# Designing a minibinder against a DinB family protein

The binder covered a patch of helices and loops on a DinB family protein from a Chloroflexota bacterium. This surface is rich in arginine, with small nonpolar side chains, amides and a few acids in between.

Target sequence: MYPLPVTAAPTAAALDERLTRLAEAREALLDALEGLDQARFVRRPPDPAAEGDRRWSIREVLWHVADSDRCWRGWIEGALRGEGVTRFHGVRRPAHLNTLPQLIESLEEQRAATLALLGGLDEDADLTTRRPTPSHDRSVLEALDHLTSHDREHAEQIAALAALPPGEER

Starting binder, 84 residues: SAQELFLEALEKLIEVFEEEGEEERAELTRQVKEDYEDVPVDEGLTKKIARDLILDLLEDIVEEFGDDDLDKDKYMEIVKEKLQ

Computed backbone of the complex, before any changes:
Amino acid sequence: MYPLPVTAAPTAAALDERLTRLAEAREALLDALEGLDQARFVRRPPDPAAEGDRRWSIREVLWHVADSDRCWRGWIEGALRGEGVTRFHGVRRPAHLNTLPQLIESLEEQRAATLALLGGLDEDADLTTRRPTPSHDRSVLEALDHLTSHDREHAEQIAALAALPPGEER
Amino acid sequence: SAQELFLEALEKLIEVFEEEGEEERAELTRQVKEDYEDVPVDEGLTKKIARDLILDLLEDIVEEFGDDDLDKDKYMEIVKEKLQ
């Protein structure tokens, strides 16, 4: 009598769990954009002395989220080949991407590519060995945890920016 | 509305860039104008926001074309009567 087959590998279940959490965080991000008009989308925070990401409108936040998805997807591809990267090369927002529908399309494009990569993995893909990242070593599963937190943090940022009172006319 | 004045400012910049022979700058500005022609009228799009959007466009031109000699103050003055 042959032994019964074992259950699915724990890493496959762990990947499915991360994909669920990733989808939930993305829904929270998209929910923060509901009903947003163009003025709220592009207005800058009120402090003119703020620098870097503290000057971002929601438009810049969405580009950053899309570009981060691209960077982490490239890192995941490398990690699956046994590589790590200690520096990401972000891309500036293309000048022709200006409206809320255009930036949502960019988000969806980058996320769809990431999900396609993850959906095509072999059963024995290495999801758990840690490789260098720009901050600290991570596995593929831990990179997905980071992307999940990243979407949730920026969902909160978007909600805060959307809630700012109207600026003063000059 | 300030949104209408913003579109007029973009049209003025297109005309100026074309007169200067800056066709790439004019084309990018035209693309932005076309995008905003489809944006619903929004009372929250103030003259201040419109000025900030013009500055963003000018910075985008500098970065996209490597155009370090672009004088942003010149173009902001050109559109000032519409957006002030």

All structures and effects on binding described here were computed, and none was measured.

The binder faced the target with helix 2, helix 3 and the loop joining them. Helix 2 lay near target A95, N98 and Q102, while helix 3 ran past target V42, R43, R44, R59, R92 and R93. Each variant was made from the best design so far and compared with it.

## D35N and L45Y

With D35N and L45Y, the binder was predicted to hold the target more tightly. In helix 2, D35 had hydrogen-bonded to target Q102; N35, whose amide can donate as well as accept, bonded to target N98 and the H96 backbone. In the loop, L45 had only grazed target A39, whereas Y45 packed against it. Either replacement could have helped, and both were kept.

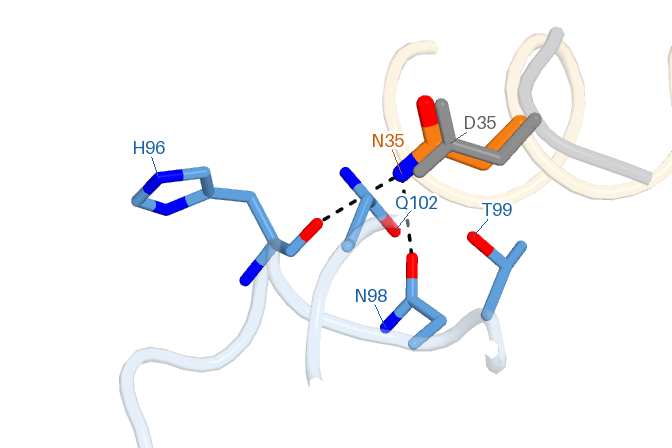
D35N near target H96, N98, T99 and Q102, with the old side chain gray, the new one orange and target residues blue. Throughout, dashed lines are the polar contacts of just the one model drawn; the discussion ignores those that don't recur across predictions.

## V32L and Y36F

For V32L with Y36F, the predicted outcome was a large loss of affinity. Both positions lie in helix 2. L32 touched target N98 as valine had, but F36 kept only target Q38, losing tyrosine's contact with N98. The missing hydroxyl or the bulkier leucine may have spoiled the fit.

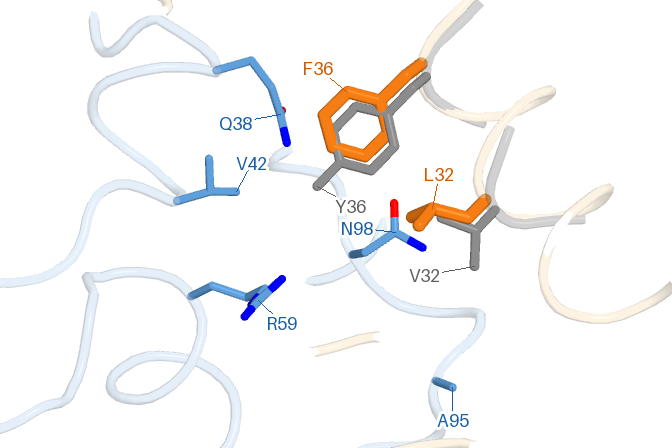
Y36F and V32L with target Q38, V42, R59, A95 and N98.

## D38E and E63Y

Following D38E and E63Y, the target was expected to be bound better. Neither acid at binder position 38 made a lasting contact. In helix 3, Y63 packed on target R92, as glutamate had. An aromatic face suits arginine's flat guanidinium group, making tyrosine the likelier contributor, though it was not tested alone. Both replacements were carried forward.

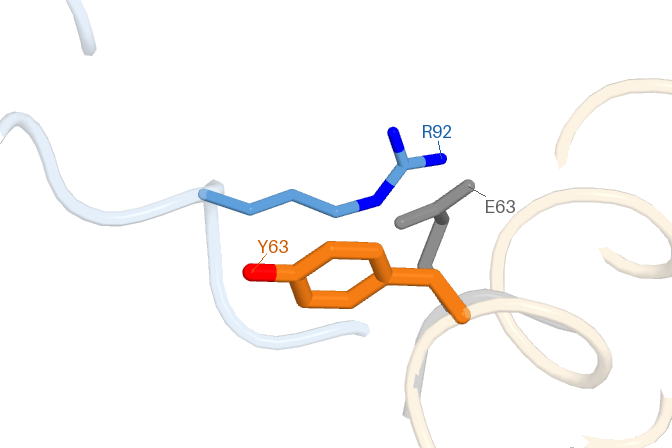
E63Y beside target R92.

## N35P and D60E

N35P with D60E brought a steep decline in modelled affinity. P35 rested against target Q102 without the bond to the H96 backbone, and proline also tends to disrupt helices. In helix 3, D60 had formed salt bridges with target R92 and R93; the longer E60 kept R93 but lost R92.

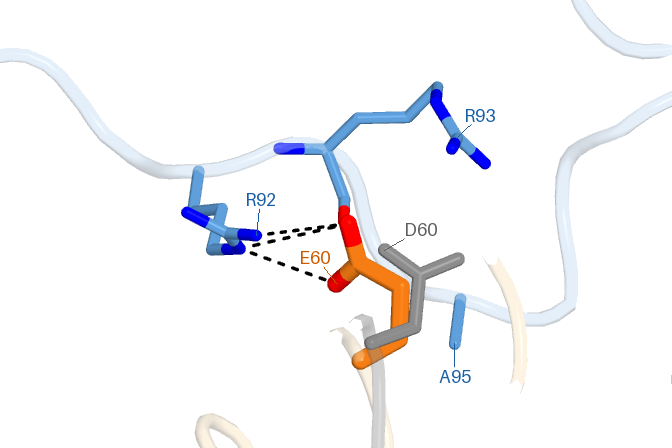
D60E with target R92, R93 and A95.

## N35Y and Y63Q

For the N35Y and Y63Q variant, the computed strength of binding shrank sharply. No reliable placement on the target emerged, so new contacts could not be read. The pair removed both the asparagine that bonded to target H96 and the ring that lay against target R92.

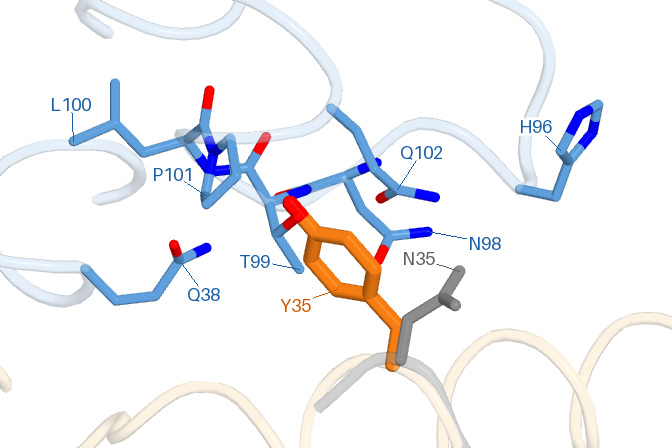
N35Y, with the variant laid onto the earlier pose, near target Q38, H96, N98, T99 and Q102.

## N35H and K48A

With N35H and K48A, the binder was predicted to bind far more loosely, and its position was again uncertain. K48 in helix 3 had only brushed target E169, so I would suspect histidine's failure to reproduce the asparagine's bond to the target H96 backbone.

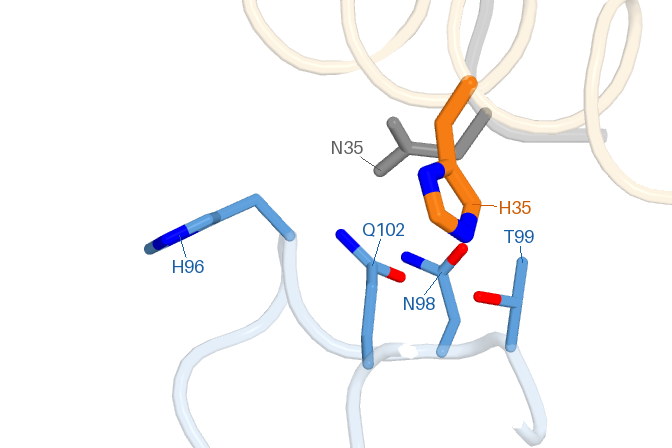
N35H, with the variant laid onto the earlier pose, near target H96, N98, T99 and Q102.

## D42L and I49V

The prediction for D42L with I49V was a large loss of affinity. In the binder's loop, D42 had hydrogen-bonded to the backbone of target Q38 and A39, despite the like charge of target D37 nearby. Leucine cannot make those bonds and found no stable contact. In helix 3, the shorter V49 lost isoleucine's packing on target R43 and only skimmed target E168 and E169.

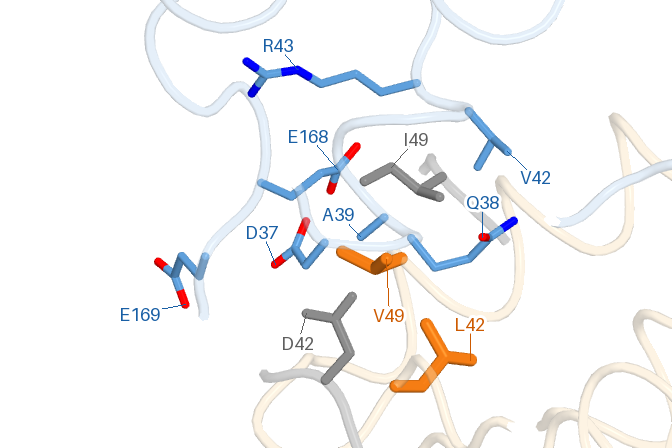
D42L and I49V with target D37, Q38, A39, V42, R43, E168 and E169.

## D42N and D56F

After D42N and D56F, the target was expected to be bound much less well. N42 hydrogen-bonded to target D37, relieving the like-charge pairing but giving up the backbone bonds. In helix 3, D56 had formed salt bridges with target R44 and R59, whereas F56 merely packed on R44. Either loss could explain the result.

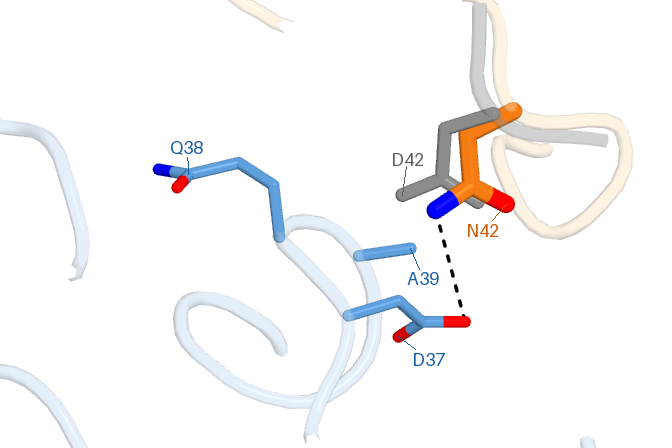
D42N with target D37, Q38 and A39.

## D52Q and Y63K

Modelled affinity declined with D52Q and Y63K. In helix 3, Q52 retained aspartate's packing on target R44 and added a hydrogen bond to target R170. K63 still lay against target R92 but brought a positive charge close to target R55, and binder D60 lost its salt bridge to R92. Repulsion plausibly outweighed the new bond.

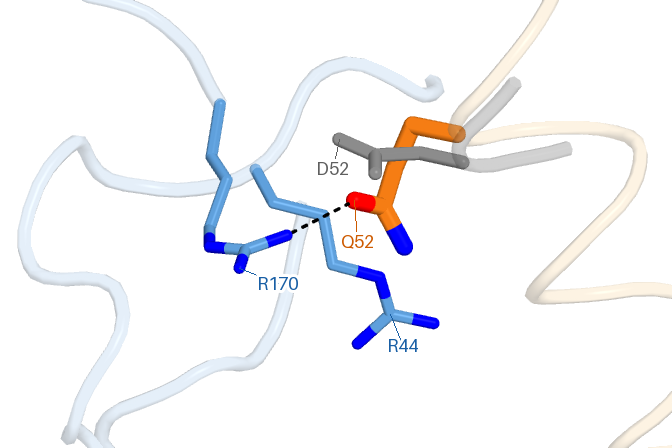
D52Q with target R44 and R170.

## N35E and K47P

For N35E with K47P, the predicted strength of binding fell greatly. The longer, charged E35 bonded to the backbone of target A95 instead of H96. P47 lost lysine's faint contact with target E169 and may have distorted the start of helix 3. Binder Y36 and D42 also lost contacts with target Q38.

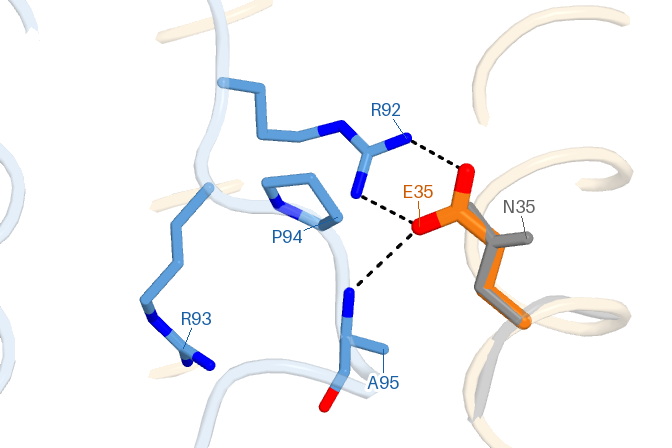
N35E, with the old binder laid onto the new pose, near target R92, R93, P94 and A95.

## L5E and L55E

With L5E and L55E, the binder was predicted to bind about as tightly as the best design so far. Neither position, in helices 1 and 3 respectively, engaged the target consistently before or after, which probably explains the tolerance. The replacements were not kept.

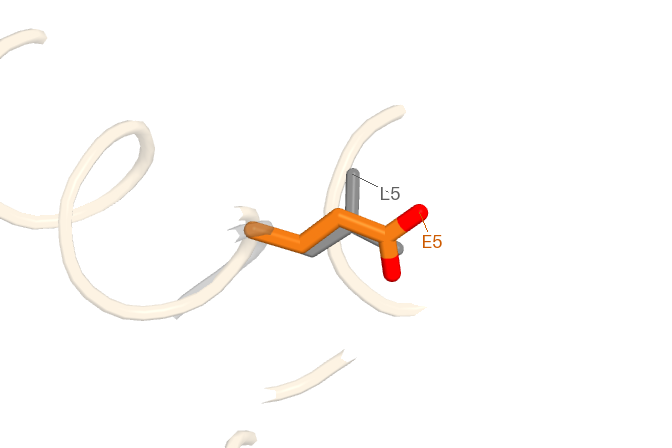
L5E, with no target residue close enough to draw.

## L28R and L53Q

The computed outcome of L28R with L53Q was a large loss of affinity. In helix 2, R28 kept leucine's contact with target A95 and added packing and a hydrogen bond to target H96. Q53 in helix 3 still touched target V42, but a polar amide is a poorer partner for valine than leucine is. Binder D42 also lost its bonds to the target backbone, so the cost may have extended beyond the replaced residues.

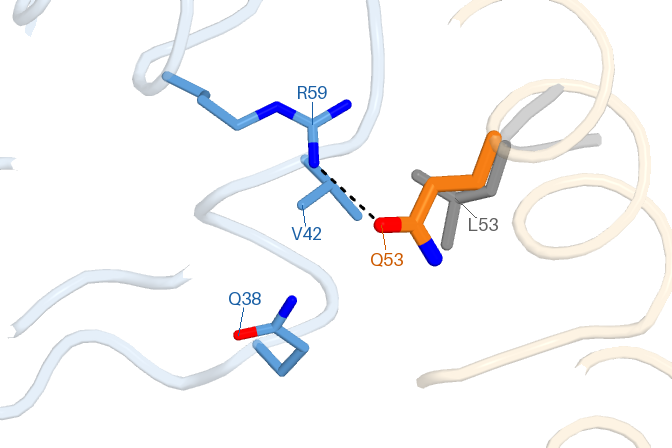
L53Q with target Q38, V42 and R59.

## K47L and E59D

Following K47L and E59D, the target was expected to be bound about as well as before. L47 gave up a marginal contact with target E169, and D59 only grazed target R92, as glutamate had. Both helix 3 positions seemed peripheral, and the best design so far stood.

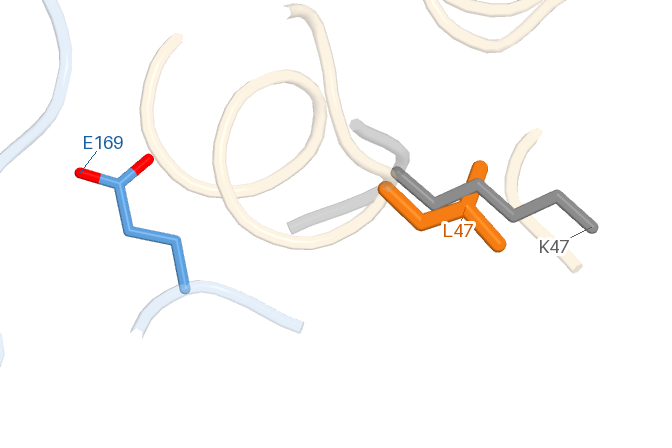
K47L near target E169.

## D56S and E64V

D56S with E64V gave a marked decline in predicted affinity. S56 hydrogen-bonded to target R59 but could not replace the salt bridges to R44 and R59. Farther along helix 3, position 64 made only glancing contact with target A95 either way, pointing to the lost charge at 56 as the likelier cause.

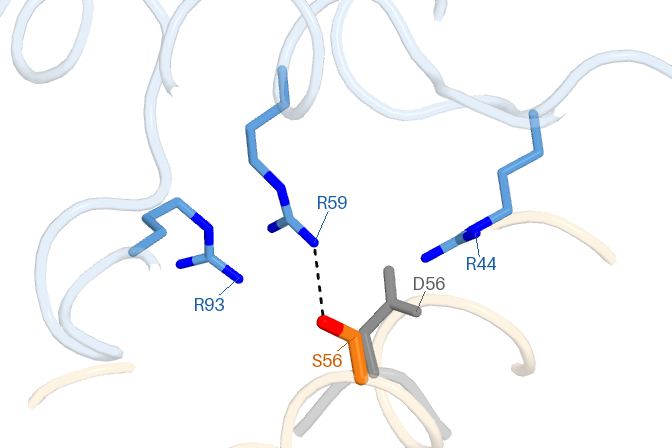
D56S with target R44, R59 and R93.

## D42N and D56K

For D42N with D56K, the modelled strength of binding shrank drastically, and no dependable pose was found. Lysine would put a positive charge where aspartate had paired with target R44 and R59. The loop's D42, which had bonded to the target backbone, was gone too.

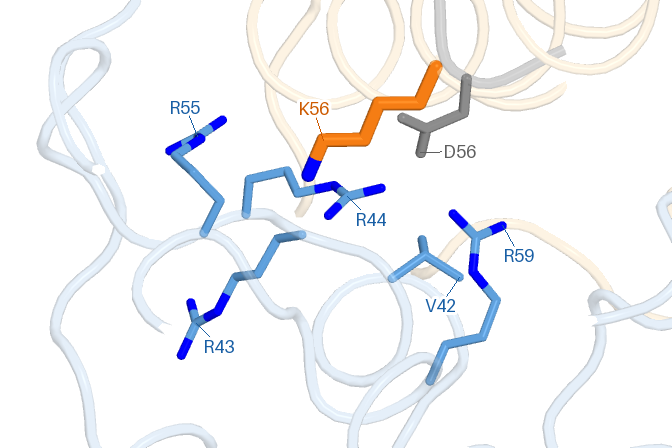
D56K, with the variant laid onto the earlier pose, near target V42, R43, R44, R55 and R59.

## E59M and E64D

With E59M and E64D, the binder was predicted to bind more loosely. M59 remained at the fringe of target R92, while D64 gained a hydrogen bond to the backbone of target A95. These contacts did not explain the decline.

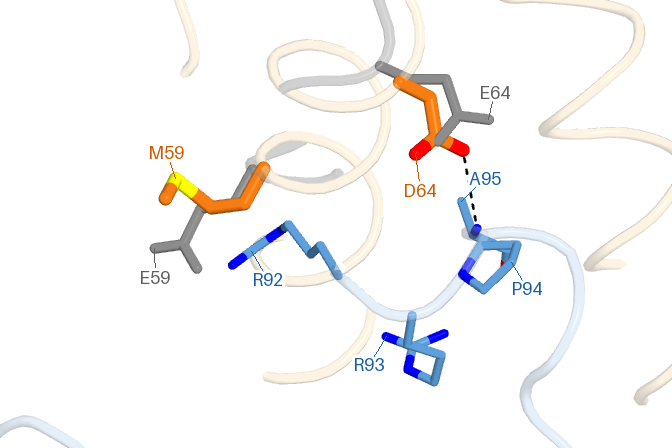
E64D and E59M with target R92, R93, P94 and A95.

## R51M and D56P

A large loss of affinity was predicted for R51M with D56P. M51 lost a slight contact with target R170, and P56 packed on target V42 instead of pairing with the arginines. The binder shifted, with Y36 leaving target N98 and D42 losing its backbone bonds. Proline in the middle of helix 3 may have compounded the loss of charge.

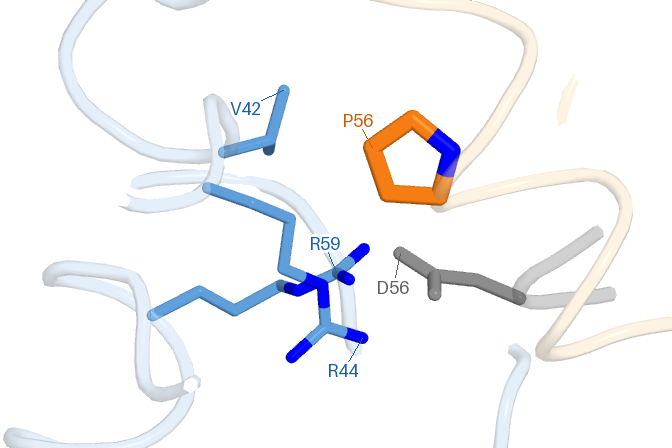
D56P with target V42, R44 and R59.

## N35E and I49D

After N35E and I49D, the target was expected to be bound far less well, and the binder could not be placed with confidence. The acids displaced the amide that had bonded to target H96 and the nonpolar side chain that had packed on target R43. Their effects could not be separated.

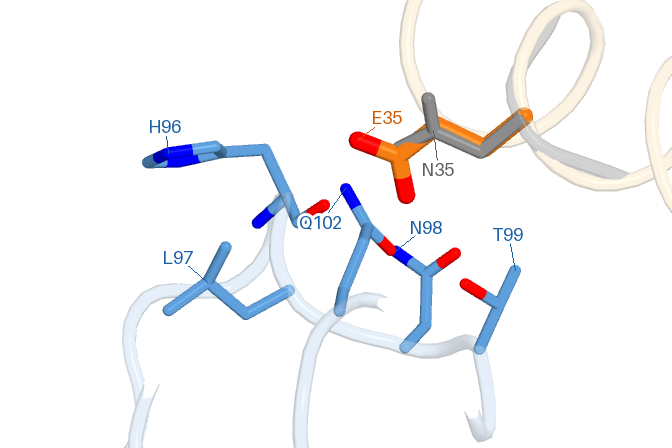
N35E, with the variant laid onto the earlier pose, near target H96, L97, N98, T99 and Q102.

## The final design

The best design overall carried D35N, D38E, L45Y and E63Y. It was predicted to bind far better than the starting design, with a confidently modelled interface.

Final sequence: SAQELFLEALEKLIEVFEEEGEEERAELTRQVKENYEEVPVDEGYTKKIARDLILDLLEDIVYEFGDDDLDKDKYMEIVKEKLQ

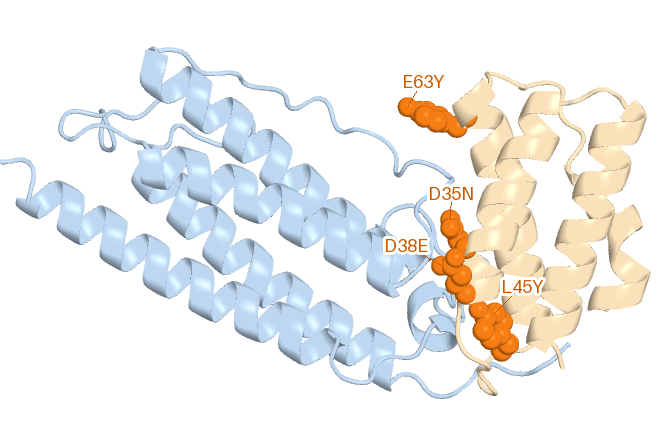
The final complex, with the target pale blue, the binder pale orange and side chains that differ from the start as orange spheres.

## What this target wants

Because replacements came in pairs, preferences at single positions remain inferences. The predictions favored aspartates at binder positions 56 and 60, facing target R44 and R59, and R92 and R93, respectively. They also favored short polar side chains able to reach the target's backbone: N35 for target H96, and D42 for target Q38 and A39.

Around these, the favored packing came from nonpolar L28, I49 and L53 against target A95, R43 and V42, and from Y36 against target Q38 and N98 and Y63 against target R92. Binder positions 5 and 55 appeared tolerant, as did modest changes at 47 and 59.

The predictions argued against positive charge facing the arginines, prolines in the contacting helices, polar replacements for the nonpolar contacts, and trading away N35, D42 or D56. A new hydrogen bond elsewhere did not make up for disturbing these features.